User: Which surface of the target, a bacterial CheW-like domain-containing protein, does this nanobody cover?

Target sequence: MMFLYVRVGNRDVALRLEDVEEVVKKKTLTPIPLSPPGFEGVMLLRGSPVPVYSLSSIMGEEKGEGKIVVVLKEKRGLLVDEVLGIKKGEPTPLSGSELASGTLGDTVVLDIEKIKRRIKW

Starting nanobody: QVQLVETGGGLVQPGGSLRLSCTASGFTSDYLLRTWYRQAPGKQRELVAVILILNNSKNYTDSVRGRFTISRDNTKNMVYLQMNSLKPEDTAVYYCNVRLPSSWGQGTQVTVSS

Here is the predicted structure of the unmutated complex.
């Protein structure tokens, strides 16, 4: 399987490439009043609104520069600090995690379905 | 709007080589992934190669690893797929994409046949 490696605060994490629609530089985010914690705003991508959430906030990590948006197939964005690369691997399963499905060495593989539940998008 | 044009396909003998080119126009500088897909007759479109243009991190599906090389030319906003040691099973229409779900070009036909 292929994975997109990203930096969030002081941690590296992995996302399954099959869950990723696009990786884009952050554009202007329009805030929405009364939005839940971790919501950064709405980005327009080719005229379509993309809600963007802070992955550092979701993970409880220190906020970094937040320069990159990873756009998921459900047209939601995750704000991350850097994109590090694309690597193949077979994750070791991880049970009982609130956000992760497995590990690739020392790198946690995030589970998009668990993230969706955490932020109720 | 983003437009994608694939060129460089053709008929080649097994063991031969082809170089595919992808020209993208529009807001492509904001899109950091470039991907080649292929679709053989009667099969689903499959990922072949991907490059992250920020740092040239690359990866390939197992069936083409070691034979195909994805690359880009920043000065021309172009992405390439160098295909070496071609096999009949590589016969397909090849598509480049900037990971836009609704922006597929016409593709370029690659036929590997004796």
């Amino acid at each position: 399987m292929m994975f997109l490696y990203v930096r969030v605060g002081n941690r590296d994490v992995a996302l399954r490439l099959e869950d990723v629609e696009e990786v884009v530089k952050k554009k202007t985010l329009t805030p929405i009043p009364l939005s839940p914690p971790g919501f950064e705003g709405v980005m327009l991508l080719r005229g379509s609104p993309v809600p963007v959430y802070s992955l550092s906030s979701i993970m409880g990590e220190e906020k970094g520069e937040g320069k990159i948006v990873v756009v998921l197939k459900e047209k939601r964005g995750l704000l991350v600090d850097e994109v590090l690369g694309i690597k193949k691997g077979e994750p070791t399963p991880l049970s009982g995690s609130e956000l992760a499905s497995g590990t690739l060495g020392d790198t946690v593989v995030l589970d998009i379905e668990k993230i969706k539940r955490r932020i109720k998008w | 709007q983003v437009q994608l044009v694939e060129t460089g396909g053709g008929l080649v003998q097994p063991g031969g080589s082809l170089r595919l080119s992808c020209t993208a126009s529009g807001f492509t500088s904001d899109y950091l992934l470039r991907t080649w897909y292929r679709q053989a007759p009667g099969k689903q479109r499959e990922l072949v190669a991907v490059i992250l243009i920020l740092n040239n991190s690359k990866n390939y599906t197992d069936s083409v690893r070691g034979r195909f090389t994805i690359s880009r030319d920043n000065t021309k906003n172009m992405v390439y797929l160098q295909m070496n040691s071609l096999k009949p099973e590589d016969t397909a229409v090849y598509y480049c994409n900037v990971r836009l779900p609704s922006s597929w070009g016409q593709g370029t036909q690659v036929t590997v046949s004796s």

Expert: It covers mostly strands, where hydrophobic side chains and exposed backbone lie among charged residues. With each chain numbered sequentially, CDR1 runs along target V23 to K25, CDR2 covers target V83 to I86, and CDR3 meets target E21 and E22. All structures and changes in binding here are computed, not measured.

User: The first round mutates the nanobody from L to M at position 33 and I to T at position 53. What happens?

Expert: Predicted affinity increases, making this the parent sequence. In CDR1, M33 keeps leucine's contact with target V23 and also reaches L17, plausibly through its longer, flexible chain. Position 53 has no steady contact either way, though neither mutation is tested alone.

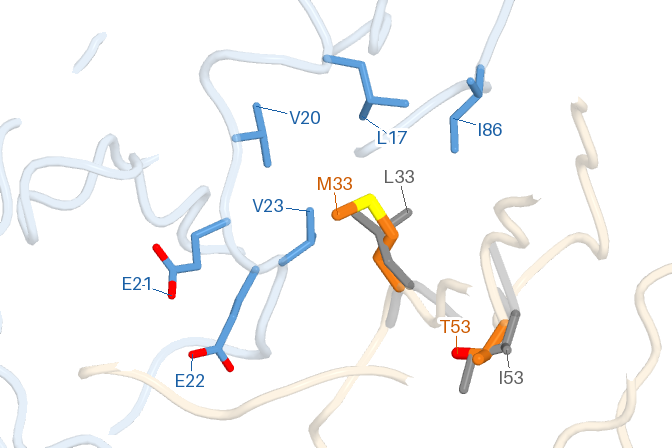
L to M at 33 and I to T at 53 near target L17 and V23, with old side chains gray, new ones orange and target residues blue. These views use one predicted model apiece and draw its polar contacts as dashes; some don't hold up in repeat predictions, and the text doesn't count them.

User: What about T to W at position 28 and S to Y at position 57?

Expert: The pair is computed to be strongly unfavorable, with no reliable pose. T28 has no lasting contact, whereas S57 hydrogen-bonds to the backbone of target I86. Either ring might crowd its surroundings.

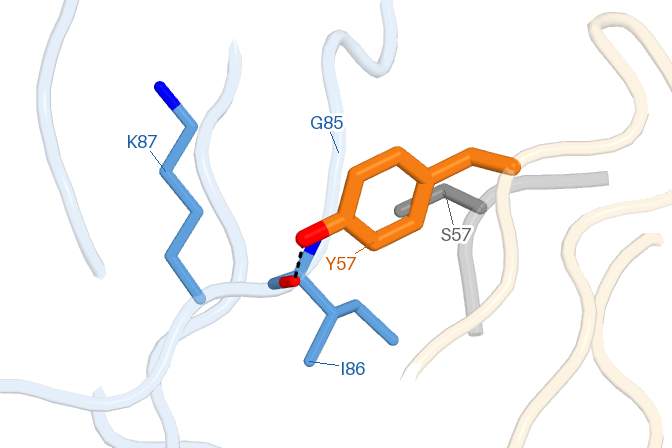
S to Y at 57, beside target G85 and I86.

User: And L to T at position 52, S to Q at 57 and N to E at 59?

Expert: This variant is predicted to bind much worse. L52 lies against target L4, G85 and I86; the shorter threonine retains only I86. Positions 57 and 59 both lose hydrogen bonds to that residue's backbone, and E59's new bond to target K88's backbone apparently cannot compensate.

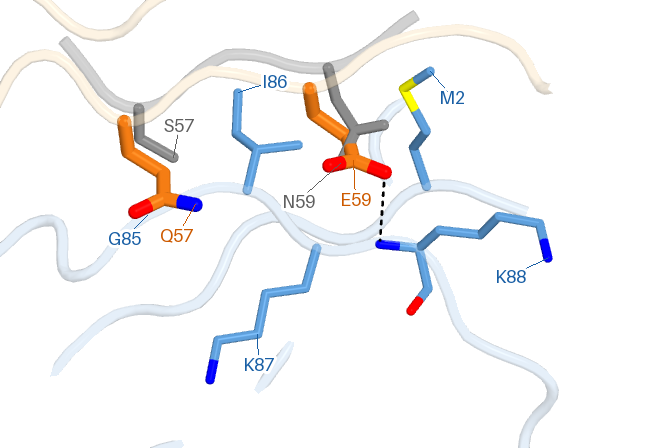
N to E at 59 and S to Q at 57, along target G85 to K88.

User: How do L to Q at position 52 and L to T at position 100 fare?

Expert: Predicted affinity decreases sharply, and the placement becomes uncertain. L100 only grazes the target, so a polar group at L52's hydrophobic contact is the likelier cause.

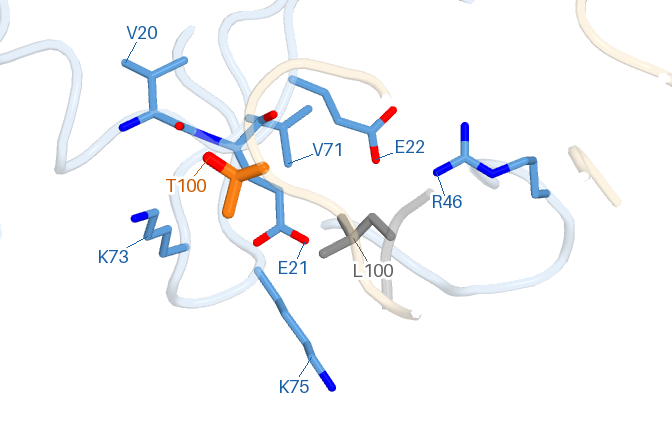
L to T at 100, overlaid on the parent's pose near target E21, E22 and R46.

User: Next, M to E at position 33 and R to H at position 99?

Expert: These are expected to reduce affinity greatly, and no dependable pose emerges. Glutamate would put a charge against hydrophobic target L17 and V23, while histidine would largely remove the positive charge near target E21 and E22.

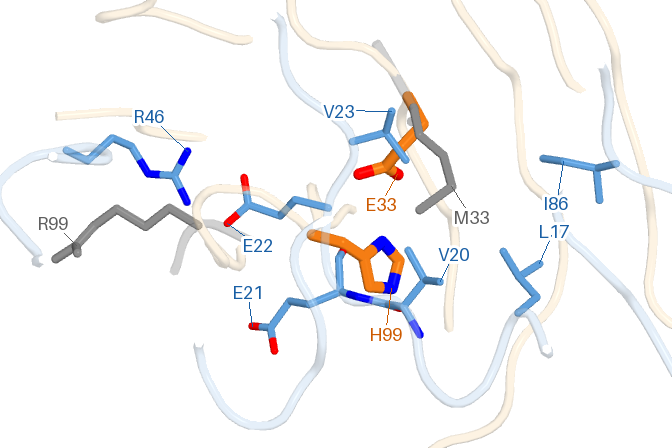
R to H at 99 and M to E at 33, overlaid on the parent's pose near target E21 to V23.

User: What of T to L at position 28 and M to L at position 33?

Expert: The design is predicted to bind worse. Position 28 still makes no steady contact, and L33 keeps target V23 but loses L17, consistent with methionine's reach helping.

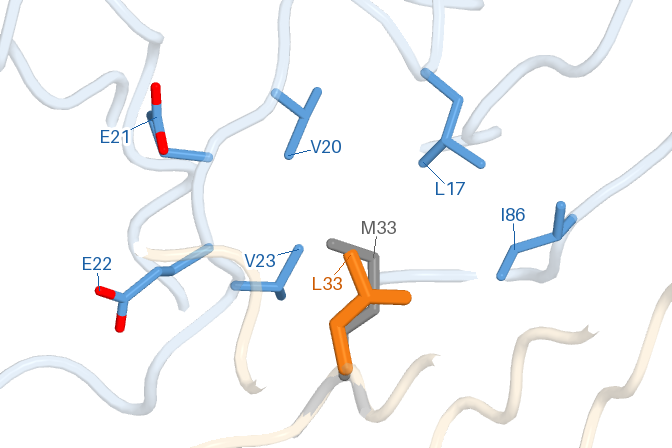
M to L at 33, near target L17 and V23.

User: And F to G at position 27 with V to I at position 50?

Expert: Predicted affinity decreases. I50 adds target L17 to valine's I86 contact, but framework L47 leaves target M2. F27 has no stable target contact, so glycine might instead loosen CDR1 itself.

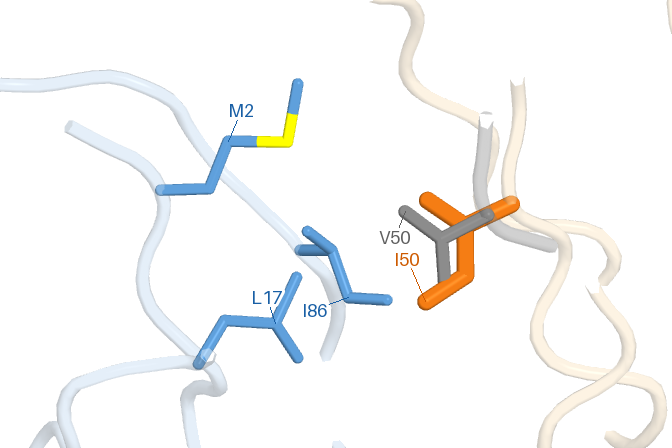
V to I at 50, near target M2, L17 and I86.

User: What follows from S to N at position 57 and P to R at position 101?

Expert: They are expected to enhance affinity greatly, and both enter the parent sequence. Proline rests on target K75, whereas R101 hydrogen-bonds to the backbone of target L17, E18, V20 and E21. Arginine's many donors suit exposed carbonyls. N57 keeps serine's bond to target I86 and adds contact with G85, so both may contribute.

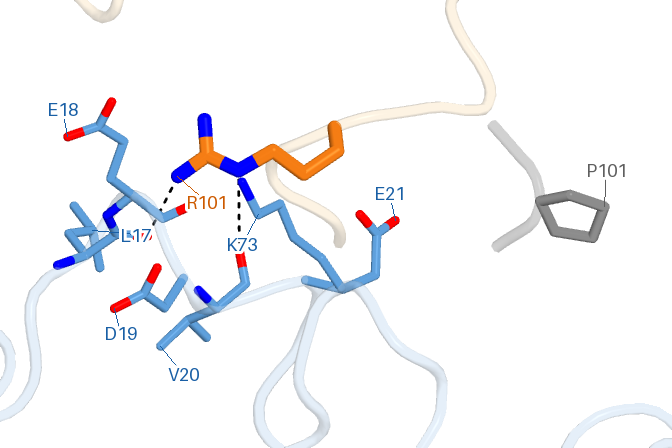
P to R at 101 near target L17 to E21, with the old binder overlaid on the new pose.

User: How about L to Y at position 52, R to Q at 99 and S to Y at 102?

Expert: The combination is computed to be very unfavorable. Y52 loses target G85 and I86, neutral Q99 gives up salt bridges to target E21 and E22, and Y102 replaces serine's hydrogen bond to E21 with simple packing.

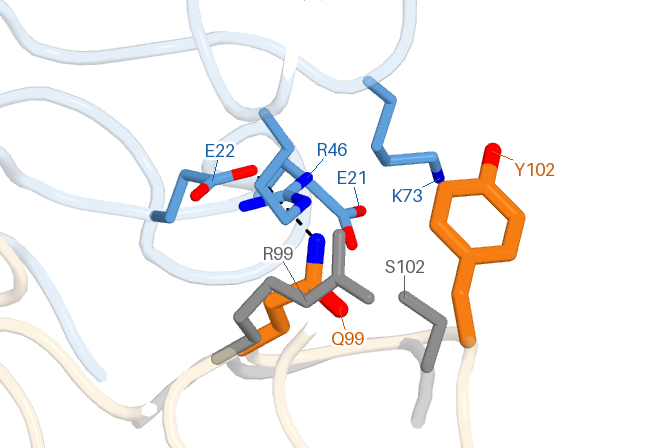
R to Q at 99 and S to Y at 102, near target E21 and E22.

User: And V to F at position 50 with S to I at position 102?

Expert: Predicted affinity decreases steeply. F50 spreads from target I86 onto G85, seemingly displacing binder L52 from both. Isoleucine's side chain cannot make serine's hydrogen bond to target E21.

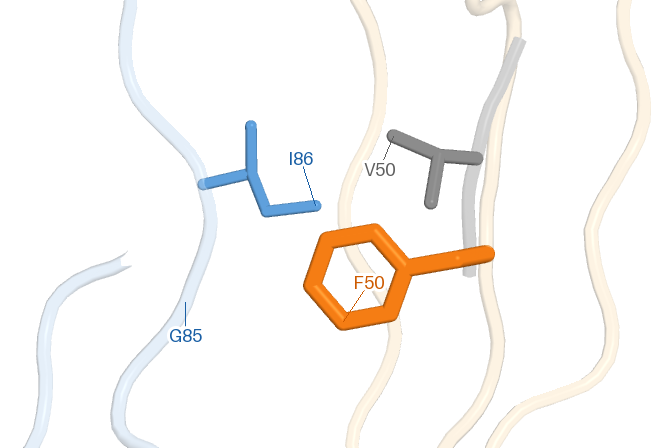
V to F at 50, over target G85 and I86.

User: What about M to F at position 33, N to T at 55 and N to E at 57?

Expert: This is predicted to bind far worse, without a trustworthy pose. A rigid ring may fit poorly against target V23, and replacing the asparagines risks their hydrogen bonds to the backbone of target L84 and I86.

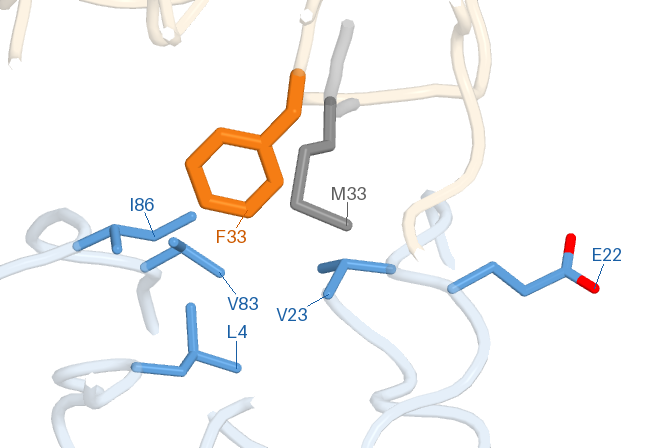
M to F at 33, near target E22 and V23.

User: Then N to G at position 56, K to S at 58 and L to R at 100?

Expert: The set is computed to be favorable and joins the parent sequence. R100 keeps leucine's contacts with target L17 and E21 and adds hydrogen bonds to the backbone of L17 and E18. That may explain the gain, although G56, away from the target, and S58, brushing target I86, could also help.

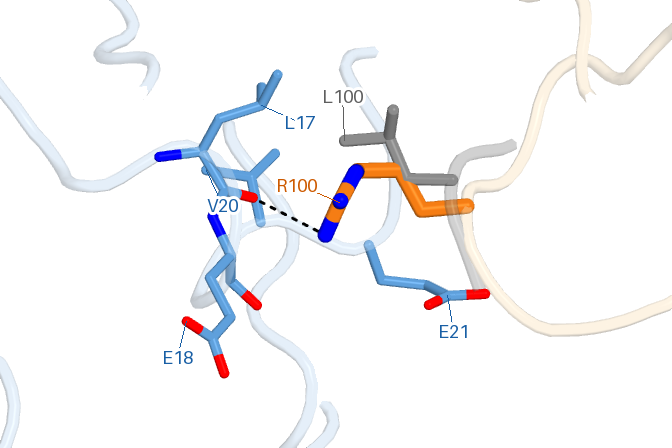
L to R at 100, beside target L17, E18 and E21.

User: What do S to N at position 29, L to Y at 32 and R to D at 100 do?

Expert: They are expected to reduce affinity. Y32 preserves leucine's contacts, and N29 loses only a glancing one with target K25. D100 forms a salt bridge with target R46 but abandons arginine's backbone bonds and sits near acidic E21 and E22, suggesting repulsion.

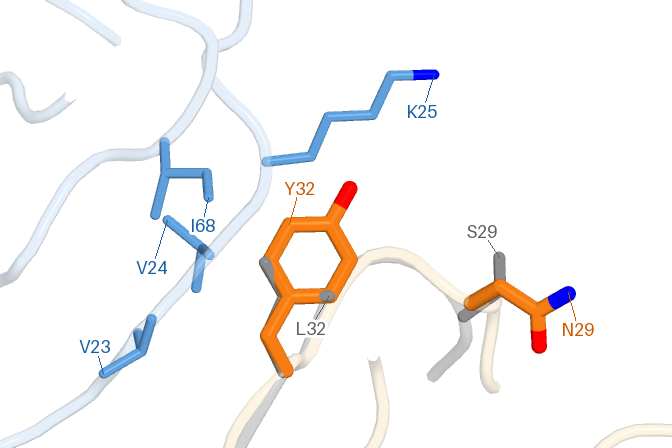
L to Y at 32 and S to N at 29, near target V23 to K25 and I68.

User: And Y to R at position 31, N to G at 57 and R to K at 101?

Expert: Predicted affinity decreases markedly. R31 pairs with target E22, but tyrosine's hydrogen bond to target R46 gives way to neighboring like charges. G57 loses target G85. K101, though positive, loses arginine's bonds to the backbone of target E18 and V20 and its salt bridge with E21.

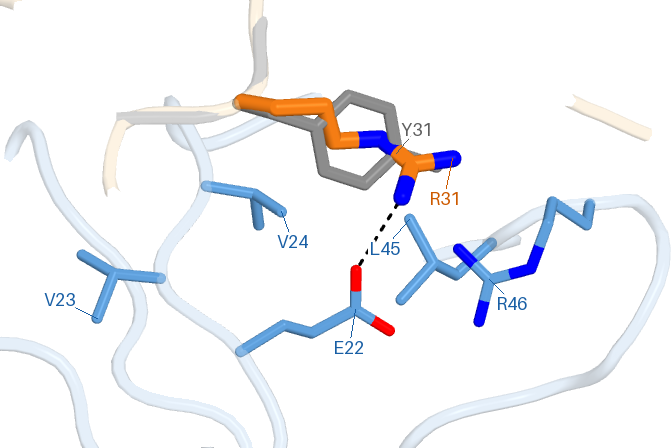
Y to R at 31, near target E22, V24 and R46.

User: How about L to R at position 54 and N to F at position 57?

Expert: This pair is computed to be unfavorable. L54 skims target I68; arginine gains a salt bridge with target E82 but approaches positive K67. F57 still touches target G85, so the contacts leave the cause unclear.

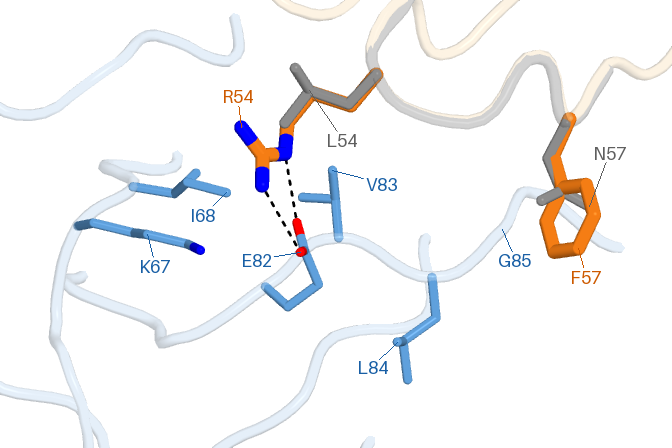
N to F at 57 and L to R at 54, near target K67, E82 and G85.

User: What of Y to M at position 31 and S to T at position 58?

Expert: The variant is predicted to bind much worse. M31 loses tyrosine's packing on target V24 and hydrogen bond to R46. T58 brushes target I86 just as serine does, pointing to the missing tyrosine.

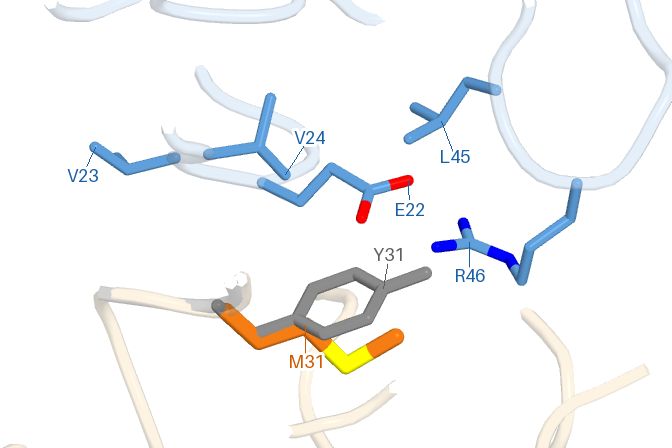
Y to M at 31, near target V24 and R46.

User: And N to S at position 57 with N to Q at position 59?

Expert: Predicted affinity is essentially unchanged, so the parent sequence stays. S57 gains a hydrogen bond to target I86's backbone while Q59 loses one, perhaps an even trade.

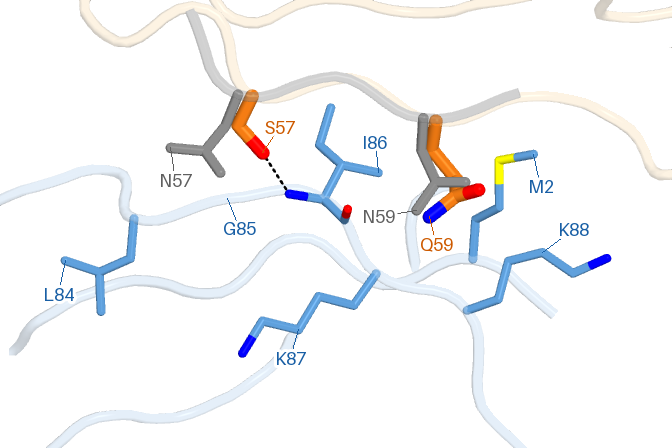
N to Q at 59 and N to S at 57, along target G85 to K88.

User: Which design is best overall, and what does this target want?

Expert: The best comes from round 12 and is predicted to bind far better than the start, with a confidently modelled interface.

Its sequence: QVQLVETGGGLVQPGGSLRLSCTASGFTSDYLMRTWYRQAPGKQRELVAVILTLNGNSNYTDSVRGRFTISRDNTKNMVYLQMNSLKPEDTAVYYCNVRRRSSWGQGTQVTVSS

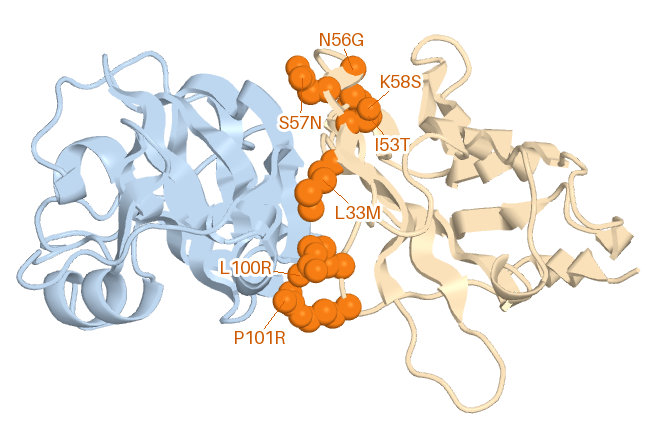
The final complex, target pale blue and binder pale orange, with side chains changed from the start as orange spheres.

Mutations came in groups, so individual preferences are inferences. In CDR1, the predictions favor Y31 against target V24 and R46, and flexible, hydrophobic M33 against L17 and V23, while D30 and L32 pair with the target backbone. In CDR2, they favor modest hydrophobic V50 and L52 over target I86, with small polar residues at 55, 57 and 59 along that strand. In CDR3, they favor arginines at 99 to 101, meeting the target's glutamates and exposed backbone from L17 to E22, plus S102 bonding to E21.

They disfavor rings at 33, 50, 52 and 57, polar replacements for L52, acids at 33 and 100, and losing Y31.